Q: The target is a GAE domain-containing protein from Dothideomycetidae: MADAQSNGNGPPATAPAQAPAGAAGGGDDEWEFSSSLPDQPTELTVTNSRIKTVFSVHRENDEIVISSRISNNTAQAISDLTFQLAVTKGLSLHLQPQSSRSLAPSQSNGITQTIRLQGVERGKGNGVKLRWRAGYSIAGVGMNEQGEIVGLGVL

The starting antibody Fv, with heavy (HC) and light (LC) chains each numbered sequentially, is: VH: QVQLVQSGAEVKKPGASVKVSCKASGYISEHNDFHWVRQAPGQRLEWMGWIYTKNGKTRYSQKFQDRVTITRDTSTTTAYMELSSLRSEDTAVYYCALGTEFNPNDPFGIWGQGTMVTVSS VL: DIVMTQSPDSLAVSLGERATINCKSSQSLLRKNNGINALAWYQQKPGQPPNLLIYWADIRASGVPDRFSGSGSGTDFTLTISSLQAEDVAVYYCHQSRSYPQTFGGGTKVEIK

Co-folded model of the target and the binder:
């Protein structure tokens, strides 16, 4: 079972990447002008389109724990939502089950999910690269969004 | 854009060896793998193995493990596949392909143009 | 080894009609740790290398027309061409990267009827 172990045989990504700035006050605009710290990523806005996905990131012992929350920015119901995530080789990722697969119109934080990441040395969170995809349906029409996250912050 | 450029076609006799090169032009991540995949005429694609750019670790299909050697040269960003003890059934187009830097590491989005290797008496 | 079985071996479809290609794996391709099915689809035209169409079972690669879609999970996967075009005449292969050795399906040749 060659691939049962996650096939990351290399060390973690070595290139640092800047995390998004810290959150500003007020509403859902958590990534607007932060007054405090440039590399203190307690929250990351992963996407803000038809859906809004936000990661809250912290370290627990030897793991980085990501709490994901997904909101529906549209006035239409979203169904069959599946969130997928891949990480730089050499790291281990565990994606716990989504809390739901649907979002009511304009629902905030209706889908939550815990993601655990192992293999990142303390202080090296900005070397992590993630690739994500969200597939879902609106009124029977399939939609896809995808992107990358470069850096989780100094952790 | 990254391109994979392979060495030219080869004609070999049974019992000989062949070494095919695959040079990446443009940037690749140290976390990419070079994969080798062959295709005999009219047959399906057959994965032979990979090499990890960063540390040179290899994985081989058991079918080829006794005869294949995959190497790389980091200074030129080039991978090599050498197949020894050639037989007529080794006649195929040999492709290199670039694995992604992610875990899991599919798909193969970038392929070399292929190198025809003909083994005949 | 995970055996990849494609059906049909060949398929003749009229222009503008739907083409459906099936791929079945002998073991599950789902990576439970991240929810990804390690299944890709490639198109190959004569004299050319394979061209990536679909990855993670259902994500279109960049530049691939919307008429191509993938579906399925676990052991049963489908590639659909919703409205066949002349340029879609090719052999299509599924590919698993869940376990070593990585393996490909036997191919499905798609032709214009």
């Amino acid at each position: 079972m060659a691939d049962a172990q996650s096939n990351g045989n290399g060390p973690p990504a070595t290139a640092p990447a800047q995390a998004p700035a810290g959150a500003a006050g007020g509403g859902d605009d958590e990534w607007e002008f932060s007054s405090s710290l440039p590399d203190q990523p307690t929250e990351l806005t992963v996407t803000n389109s038809r859906i809004k996905t936000v990661f809250s990131v912290h370290r627990e012992n030897d793991e980085i724990v990501i709490s994901s929350r997904i909101s529906n920015n549209t006035a239409q119901a979203i169904s069959d939502l599946t969130f997928q995530l891949a990480v730089t080789k050499g790291l281990s990722l565990h994606l716990q089950p989504q809390s739901s697969r649907s979002l009511a119109p304009s629902q905030s934080n209706g889908i939550t999910q815990t993601i655990r990441l192992q293999g990142v040395e303390r202080g090296k969170g900005n070397g992590v690269k993630l690739r994500w995809r969200a597939g879902y349906s609106i009124a029977g029409v399939g939609m896809n969004e995808q992107g990358e996250i470069v850096g989780l912050g100094v952790l | 854009q990254v391109q994979l450029v392979q060495s030219g076609a080869e004609v070999k006799k049974p019992g000989a060896s062949v070494k095919v090169s695959c040079k990446a032009s443009g940037y690749i991540s140290e976390h990419n793998d070079f994969h080798w995949v062959r295709q005999a005429p009219g047959q399906r694609l057959e994965w032979m193995g990979w090499i990890y750019t960063k540390n040179g670790k290899t994985r081989y299909s058991q079918k080829f493990q006794d005869r294949v050697t995959i190497t790389r040269d980091t200074s030129t960003t080039t991978a090599y596949m050498e197949l020894s003890s050639l037989r007529s059934e080794d006649t195929a187009v040999y492709y290199c392909a670039l694995g992604t830097e992610f875990n899991p590491n599919d798909p193969f989005g970038i392929w070399g143009q292929g190198t025809m290797v003909t083994v005949s008496s | 080894d995970i055996v990849m079985t494609q059906s049909p071996d060949s398929l003749a479809v009229s222009l503008g009609e739907r083409a459906t290609i099936n791929c079945k794996s002998s073991q599950s391709l789902l990576r439970k740790n991240n929810g990804i099915n390690a299944l890709a689809w490639y198109q190959q035209k004569p004299g050319q290398p394979p061209n990536l169409l679909i990855y993670w079972a259902d994500i279109r690669a960049s530049g691939v027309p919307d008429r191509f879609s993938g579906s399925g999970s676990g052991t049963d996967f489908t590639l659909t061409i919703s409205s066949l075009q002349a340029e879609d005449v090719a052999v299509y292969y599924c590919h698993q990267s869940r376990s070593y050795p990585q393996t490909f399906g036997g191919g499905t040749k798609v032709e214009i009827k």

A: All structures and outcomes here come from computation, not experiment.

Q: What do HC Lys57Trp and HC Asn103Phe do to binding?

A: They are predicted to weaken it. In CDR-H3, Phe103 keeps the backbone pairing with target Val87 and packs against target Lys89, but cannot make asparagine's hydrogen bond to the target Leu91 backbone. HC Trp57 only grazes the target, and the binder shifts, costing HC His31 its hydrogen bond to Lys89. Either substitution could be responsible.

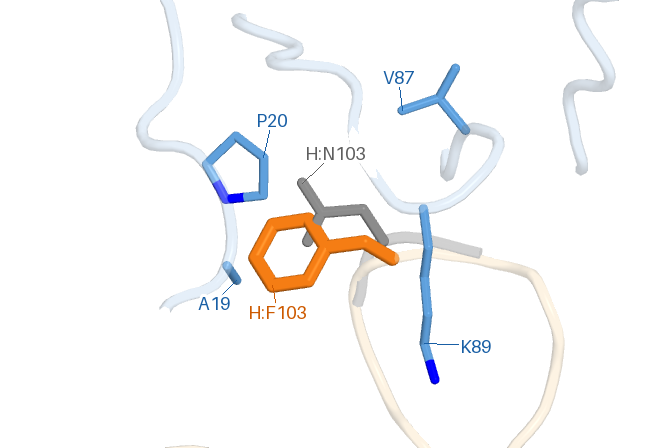
HC Asn103Phe near target Val87 and Lys89, with the old binder overlaid on the new pose, the old side chain gray, the new orange and the target blue. Only one of the repeated predictions is pictured each time, with dashes for its possible hydrogen bonds; the description keeps to bonds found in a majority of the models.

Q: Would you expect LC Asn33Leu with LC Trp56Phe to destabilise the complex?

A: Yes, it is likely destabilised severely, and no reliable binding mode emerges. LC Asn33 only brushes the target, whereas LC Trp56, in CDR-L2, lies across target Gln84, Ala86, Arg131 and Arg133. Shrinking that broad ring is the likelier cause, though the pair leaves this open.

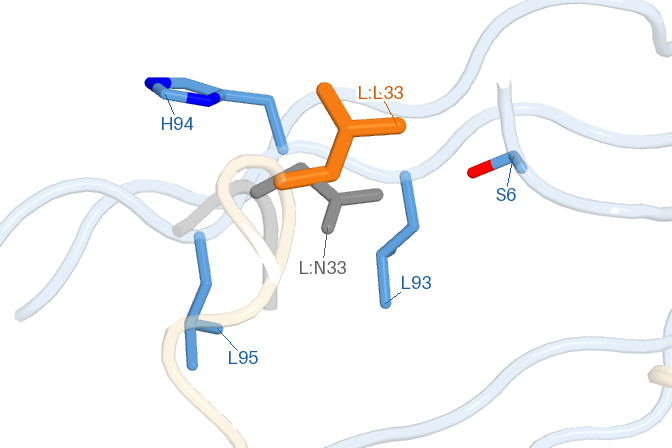
LC Asn33Leu, overlaid on the parent's pose, near target Leu93, His94 and Leu95.

Q: Claim: the mutant with HC Phe102Met and LC Ile59Ser binds better than the parent. Agree or disagree?

A: Disagree; it is predicted to bind worse, with no dependable placement. In the parent, HC Phe102 nestles among target Ala86, Val87, Lys129, Leu130 and Arg131, and LC Ile59 leans on target Arg133. Flexible methionine and small serine may cover these surfaces less well.

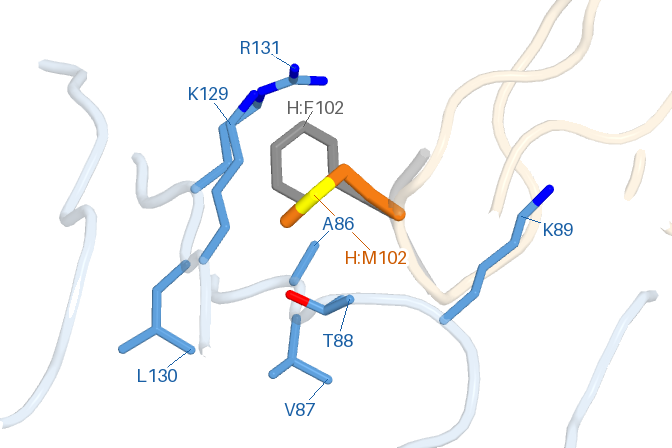
HC Phe102Met near target Ala86, Val87, Lys129, Leu130 and Arg131.

Q: I need a binder at least as good as the parent. Does HC Asn105Asp with HC Pro107Val clear that bar?

A: Yes, it is predicted to surpass it, and becomes the parent. HC residue 105 trades packing on target Lys89 for a salt bridge with target Arg131, while HC Asp106 gains one with Lys89. HC His31 loses its hydrogen bond there. Added negative charge plausibly suits this basic patch, but Val107 may also help by reshaping CDR-H3, although, like the proline, it makes no lasting contact.

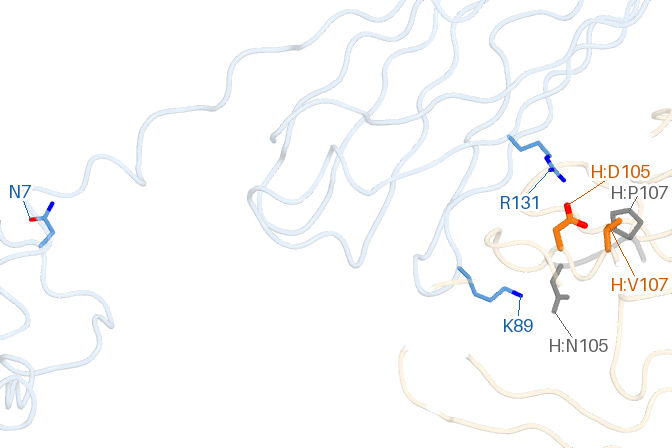
HC Asn105Asp and HC Pro107Val near target Lys89 and Arg131.

Q: Assuming a mutant with HC Asp106Leu and LC Asn33Arg were built, would it beat the parent?

A: Probably not; it is predicted to fall short. Leucine gives up the salt bridge to target Lys89. LC Arg33 keeps the backbone pairing that Asn33 now has with target Leu95 and adds packing on target His94, while LC Asn34 gains a hydrogen bond. Those gains may not repay the lost charge pair.

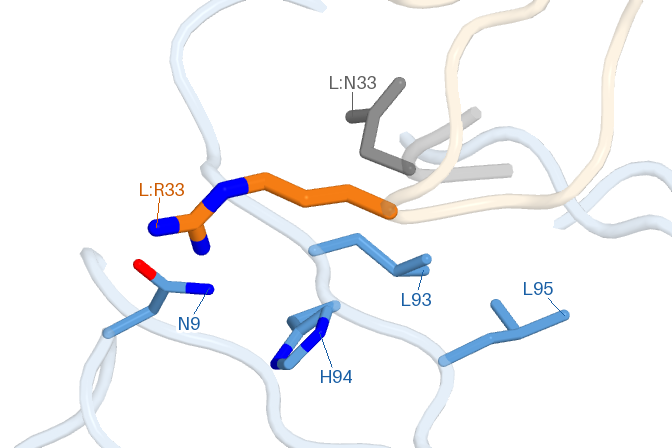
LC Asn33Arg beside target Leu93, His94 and Leu95.

Q: What do HC Asn103Tyr and LC Asn34His do to binding?

A: They are predicted to strengthen it greatly, and both carry forward. In CDR-L1, Asn34 only skims the target, but His34 bonds to the target Leu85 backbone through both main chain and side chain, and packs on target Leu93. LC Asn33 also gains a hydrogen bond and packing with target His94. HC Tyr103 keeps the pairing with target Val87 but loses the Lys89 and Leu91 contacts. Firmer anchoring of CDR-L1 on the target's strands looks the better explanation, though neither substitution is tested alone.

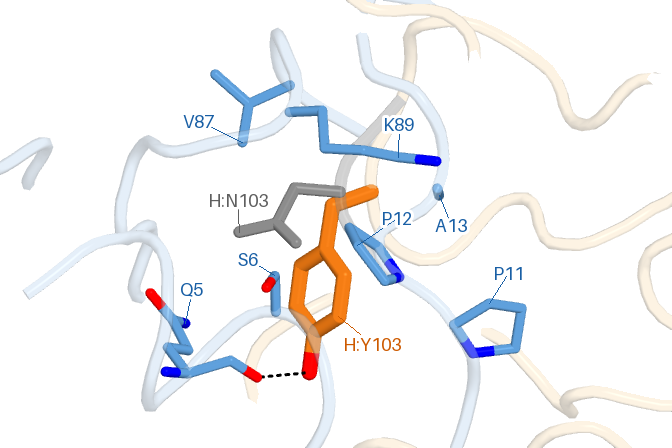
HC Asn103Tyr near target Val87 and Lys89, with the old binder overlaid on the new pose.

Q: Would you expect HC Glu101Leu to destabilise the complex?

A: Yes, it is likely destabilised a great deal. The backbone pairing with target Lys89 survives, but leucine cannot form glutamate's salt bridge with target Lys129. As this is the only substitution, that charge pair appears important.

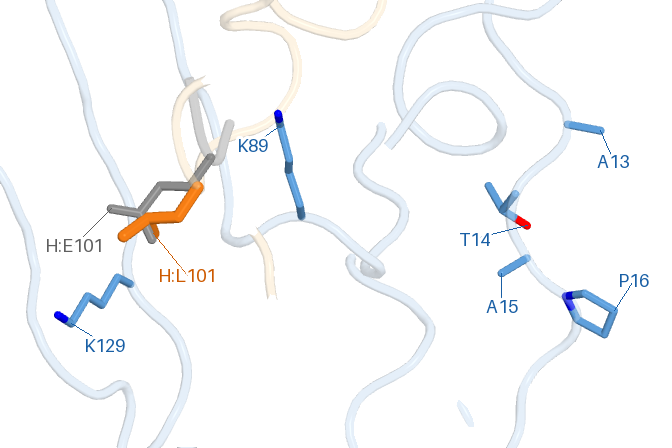
HC Glu101Leu near target Lys89 and Lys129.

Q: Claim: HC Pro104Ile with LC Asp58Ser improves on the parent. Agree or disagree?

A: Disagree; predicted binding is far worse. Isoleucine loses proline's packing on target Ala86 and may loosen CDR-H3. LC Ser58 still reaches target Arg133, but with a neutral hydrogen bond in place of a salt bridge. Both losses could matter.

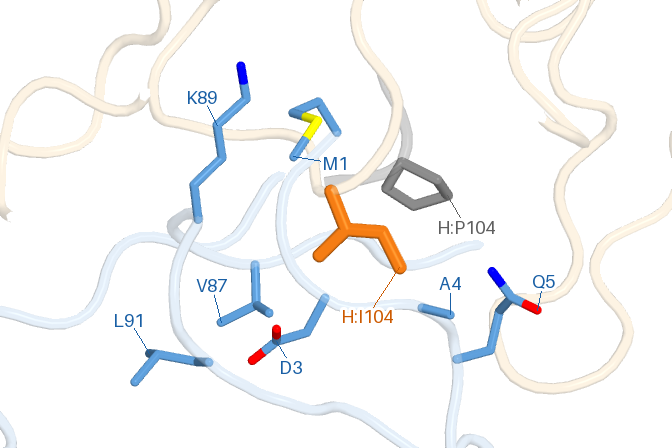
HC Pro104Ile near target Val87, Lys89 and Leu91.

Q: I need to at least match the parent. Does HC His31Asp with LC Ser99Tyr manage that?

A: No, it is predicted to fall short. In CDR-H1, histidine rests on target Thr88, while the smaller aspartate hardly reaches it and forms no salt bridge with nearby target Lys89. LC Tyr99, in CDR-L3, adds only a glancing contact with target Asn7, probably too little to compensate.

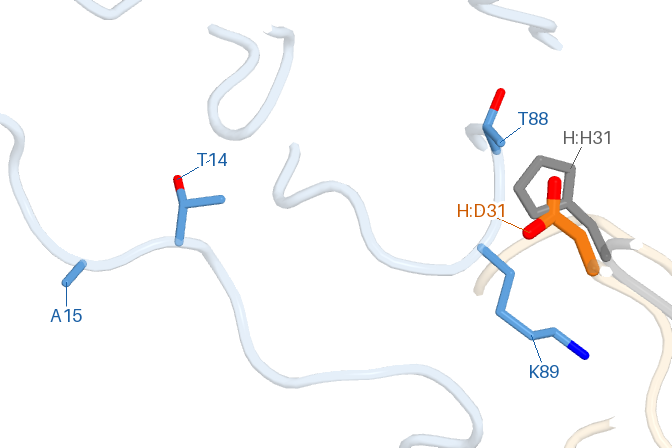
HC His31Asp near target Thr88 and Lys89.

Q: If HC Phe102Asp were built, would it beat the parent?

A: Probably not; it is predicted to fall far short, with no credible docked arrangement. Although target Lys129 and Arg131 flank the site, it seems to need a ring against their long side chains. Aspartate removes that surface and puts negative charge near target Glu148, which the parent's phenylalanine also touches.

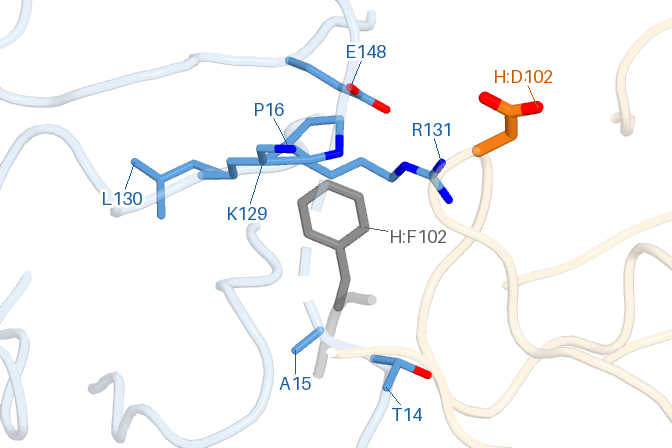
HC Phe102Asp, overlaid on the parent's pose, near target Lys129, Leu130, Arg131 and Glu148.

Q: What do LC Ser97Asn and LC Arg98His do to binding?

A: Nothing notable; predicted binding holds steady, and the parent stays. Neither original CDR-L3 residue has a lasting target contact, and the replacements merely brush the target's N-terminal stretch around Asn7. These positions seem peripheral.

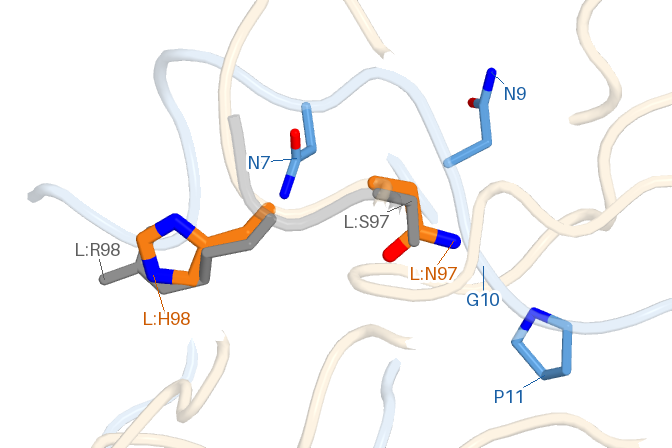
LC Ser97Asn and LC Arg98His near target Asn7 and Asn9.

Q: Would you expect HC Asp106Glu with LC Asn33Ile to destabilise the complex?

A: Yes, it is likely destabilised badly. HC Asp106 by now scarcely reaches target Lys89, and the longer glutamate restores the salt bridge. LC Ile33 keeps its packing and backbone pairing but loses the hydrogen bond to target His94. That loss may contribute, but the contacts do not explain so large a drop.

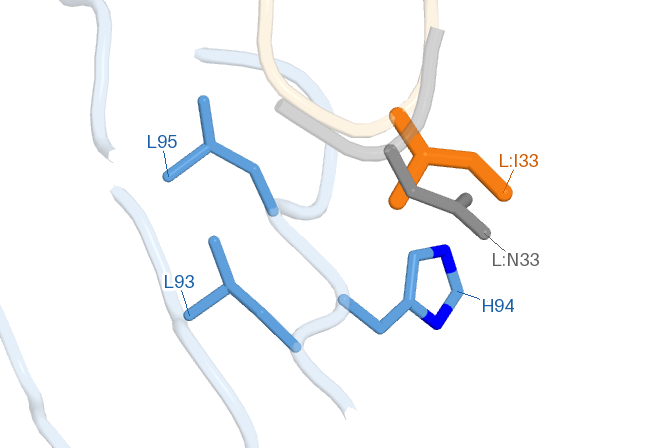
LC Asn33Ile beside target Leu93, His94 and Leu95.

Q: Claim: LC Trp56His with LC Asp58Tyr makes a better binder. Agree or disagree?

A: Disagree; it is predicted to bind much worse. The small histidine keeps none of tryptophan's packing across the target's strands. LC Tyr58 hydrogen-bonds to target Gln84 but gives up the salt bridge with target Arg133. CDR-L2 thus loses both its broad ring and its charge, which probably explains the drop.

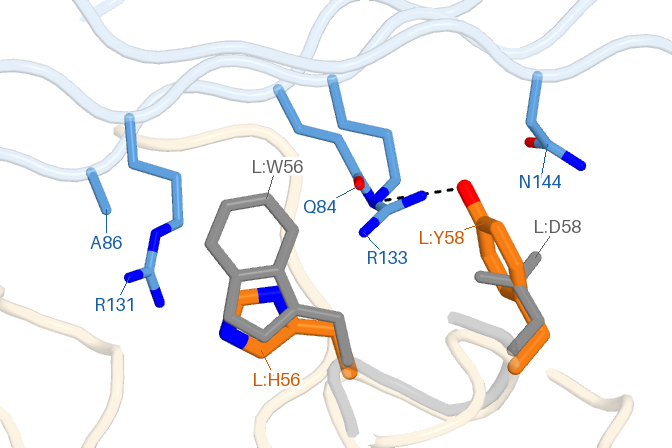
LC Trp56His and LC Asp58Tyr near target Gln84, Ala86, Arg131 and Arg133.

Q: I need something no worse than the parent. Does HC Phe102Trp qualify?

A: No, it is predicted to fall short. Tryptophan touches the same target residues as phenylalanine, so lost contacts are not the explanation. The binder shifts, perhaps because the larger ring fits less comfortably.

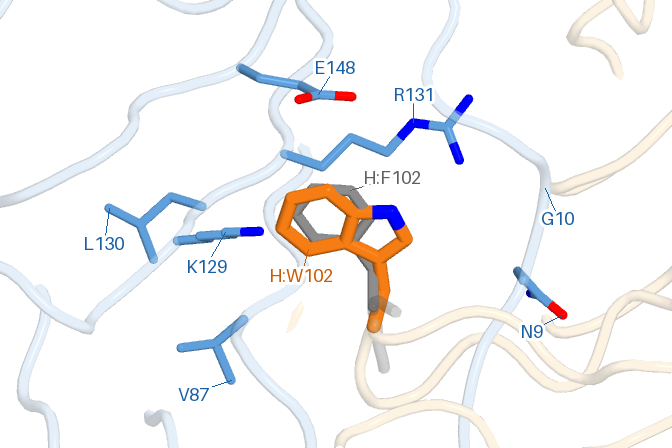
HC Phe102Trp among target Val87, Lys129, Leu130, Arg131 and Glu148.

Q: Assuming HC Tyr52Leu with HC Phe102Arg were built, would it beat the parent?

A: Probably not; it is predicted to trail by a wide margin. HC Arg102 forms a salt bridge with target Glu148, but loses contact with target Ala86 and sits close to target Arg131, which should repel it. In CDR-H2, Leu52 loses tyrosine's packing on target Lys89. Both changes may hurt.

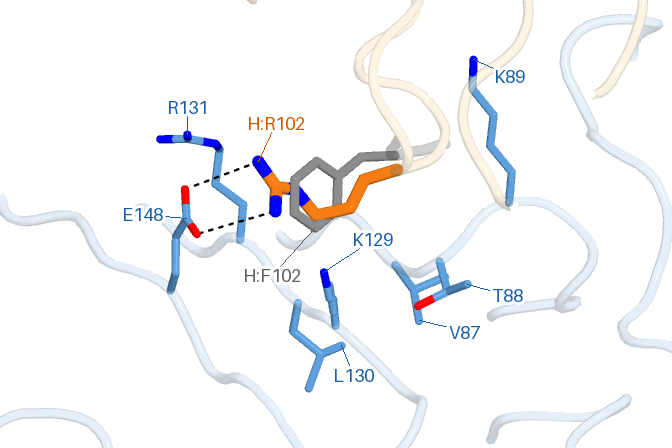
HC Phe102Arg near target Lys129, Arg131 and Glu148.

Q: What do HC Phe102Tyr and LC Ile59Glu do to binding?

A: They are predicted to weaken it. HC Tyr102 keeps phenylalanine's contacts and adds a hydrogen bond to target Glu148. LC Glu59 still packs on target Arg133, adding a salt bridge to it and a hydrogen bond to target Gln146. These gains do not explain the outcome; possibly, stripping water from the new polar groups costs more than their bonds return.

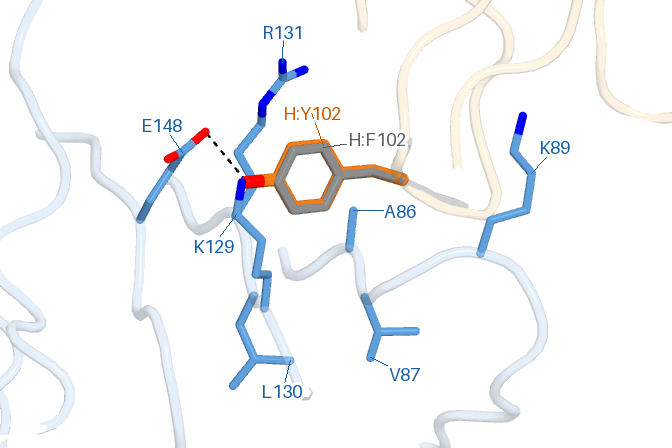
HC Phe102Tyr near target Lys129, Arg131 and Glu148.

Q: Would you expect LC Gly35Asn to destabilise the complex?

A: No, it is likely stabilised, and this mutant becomes the parent. Glycine offers only a backbone hydrogen bond to target Gln84. Asparagine keeps that, packs on Gln84 and hydrogen-bonds to the target Phe83 backbone, plausibly extending CDR-L1's hold on the strand. HC Tyr52 also gains a hydrogen bond to the target Lys89 backbone.

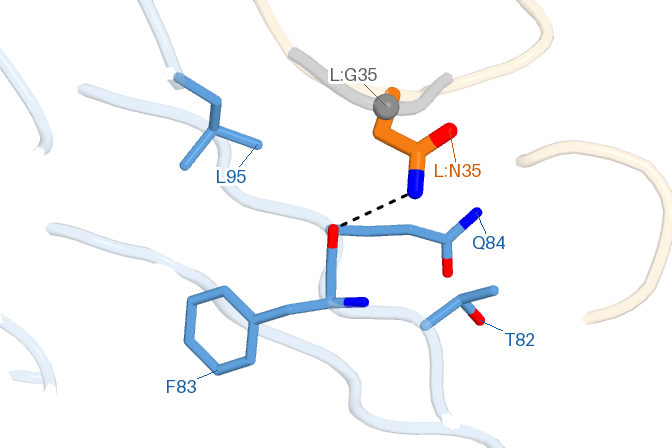
LC Gly35Asn beside target Thr82, Phe83 and Gln84.

Q: Which design is best overall?

A: That one, with a confidently modelled interface and far better predicted binding than the start. It carries HC Asn103Tyr, Asn105Asp and Pro107Val, plus LC Asn34His and Gly35Asn: VH: QVQLVQSGAEVKKPGASVKVSCKASGYISEHNDFHWVRQAPGQRLEWMGWIYTKNGKTRYSQKFQDRVTITRDTSTTTAYMELSSLRSEDTAVYYCALGTEFYPDDVFGIWGQGTMVTVSS VL: DIVMTQSPDSLAVSLGERATINCKSSQSLLRKNHNINALAWYQQKPGQPPNLLIYWADIRASGVPDRFSGSGSGTDFTLTISSLQAEDVAVYYCHQSRSYPQTFGGGTKVEIK

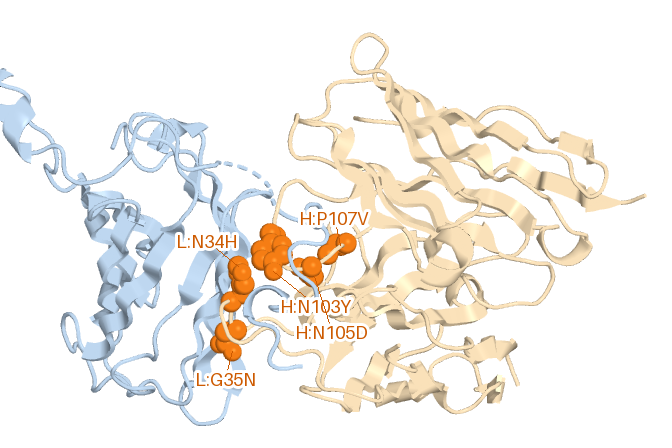
The final complex, with the target pale blue, the binder pale orange and side chains that differ from the start as orange spheres.

Q: What does this target want from a binder?

A: The predictions favor rings laid over its basic side chains, with acids alongside. Phenylalanine at HC 102 and tryptophan at LC 56 supply the broad packing, while HC Glu101 pairs with target Lys129 and LC Asp58 with target Arg133. The evidence is cleanest for HC 101 and 102, where single substitutions set the design back.

They also favor polar CDR-L1 residues that bond to the target's strands: LC Asn33 at target His94 and Leu95, LC His34 at target Leu85, and LC Asn35 at target Phe83 and Gln84. Target Lys89 is held by HC His31, Asp33, Tyr52 and the CDR-H3 backbone, with HC Tyr103 and Pro104 against target Val87 and Ala86. HC Asp105 and Val107 arrive with a predicted gain, but neither is a steady contact in the final model.

The predictions argue against charging or enlarging HC 102, shrinking LC 56, and removing the acids at HC 101 or LC 58. They also warn against trusting a new salt bridge or hydrogen bond on its own, since several mutants gain one and still fare worse.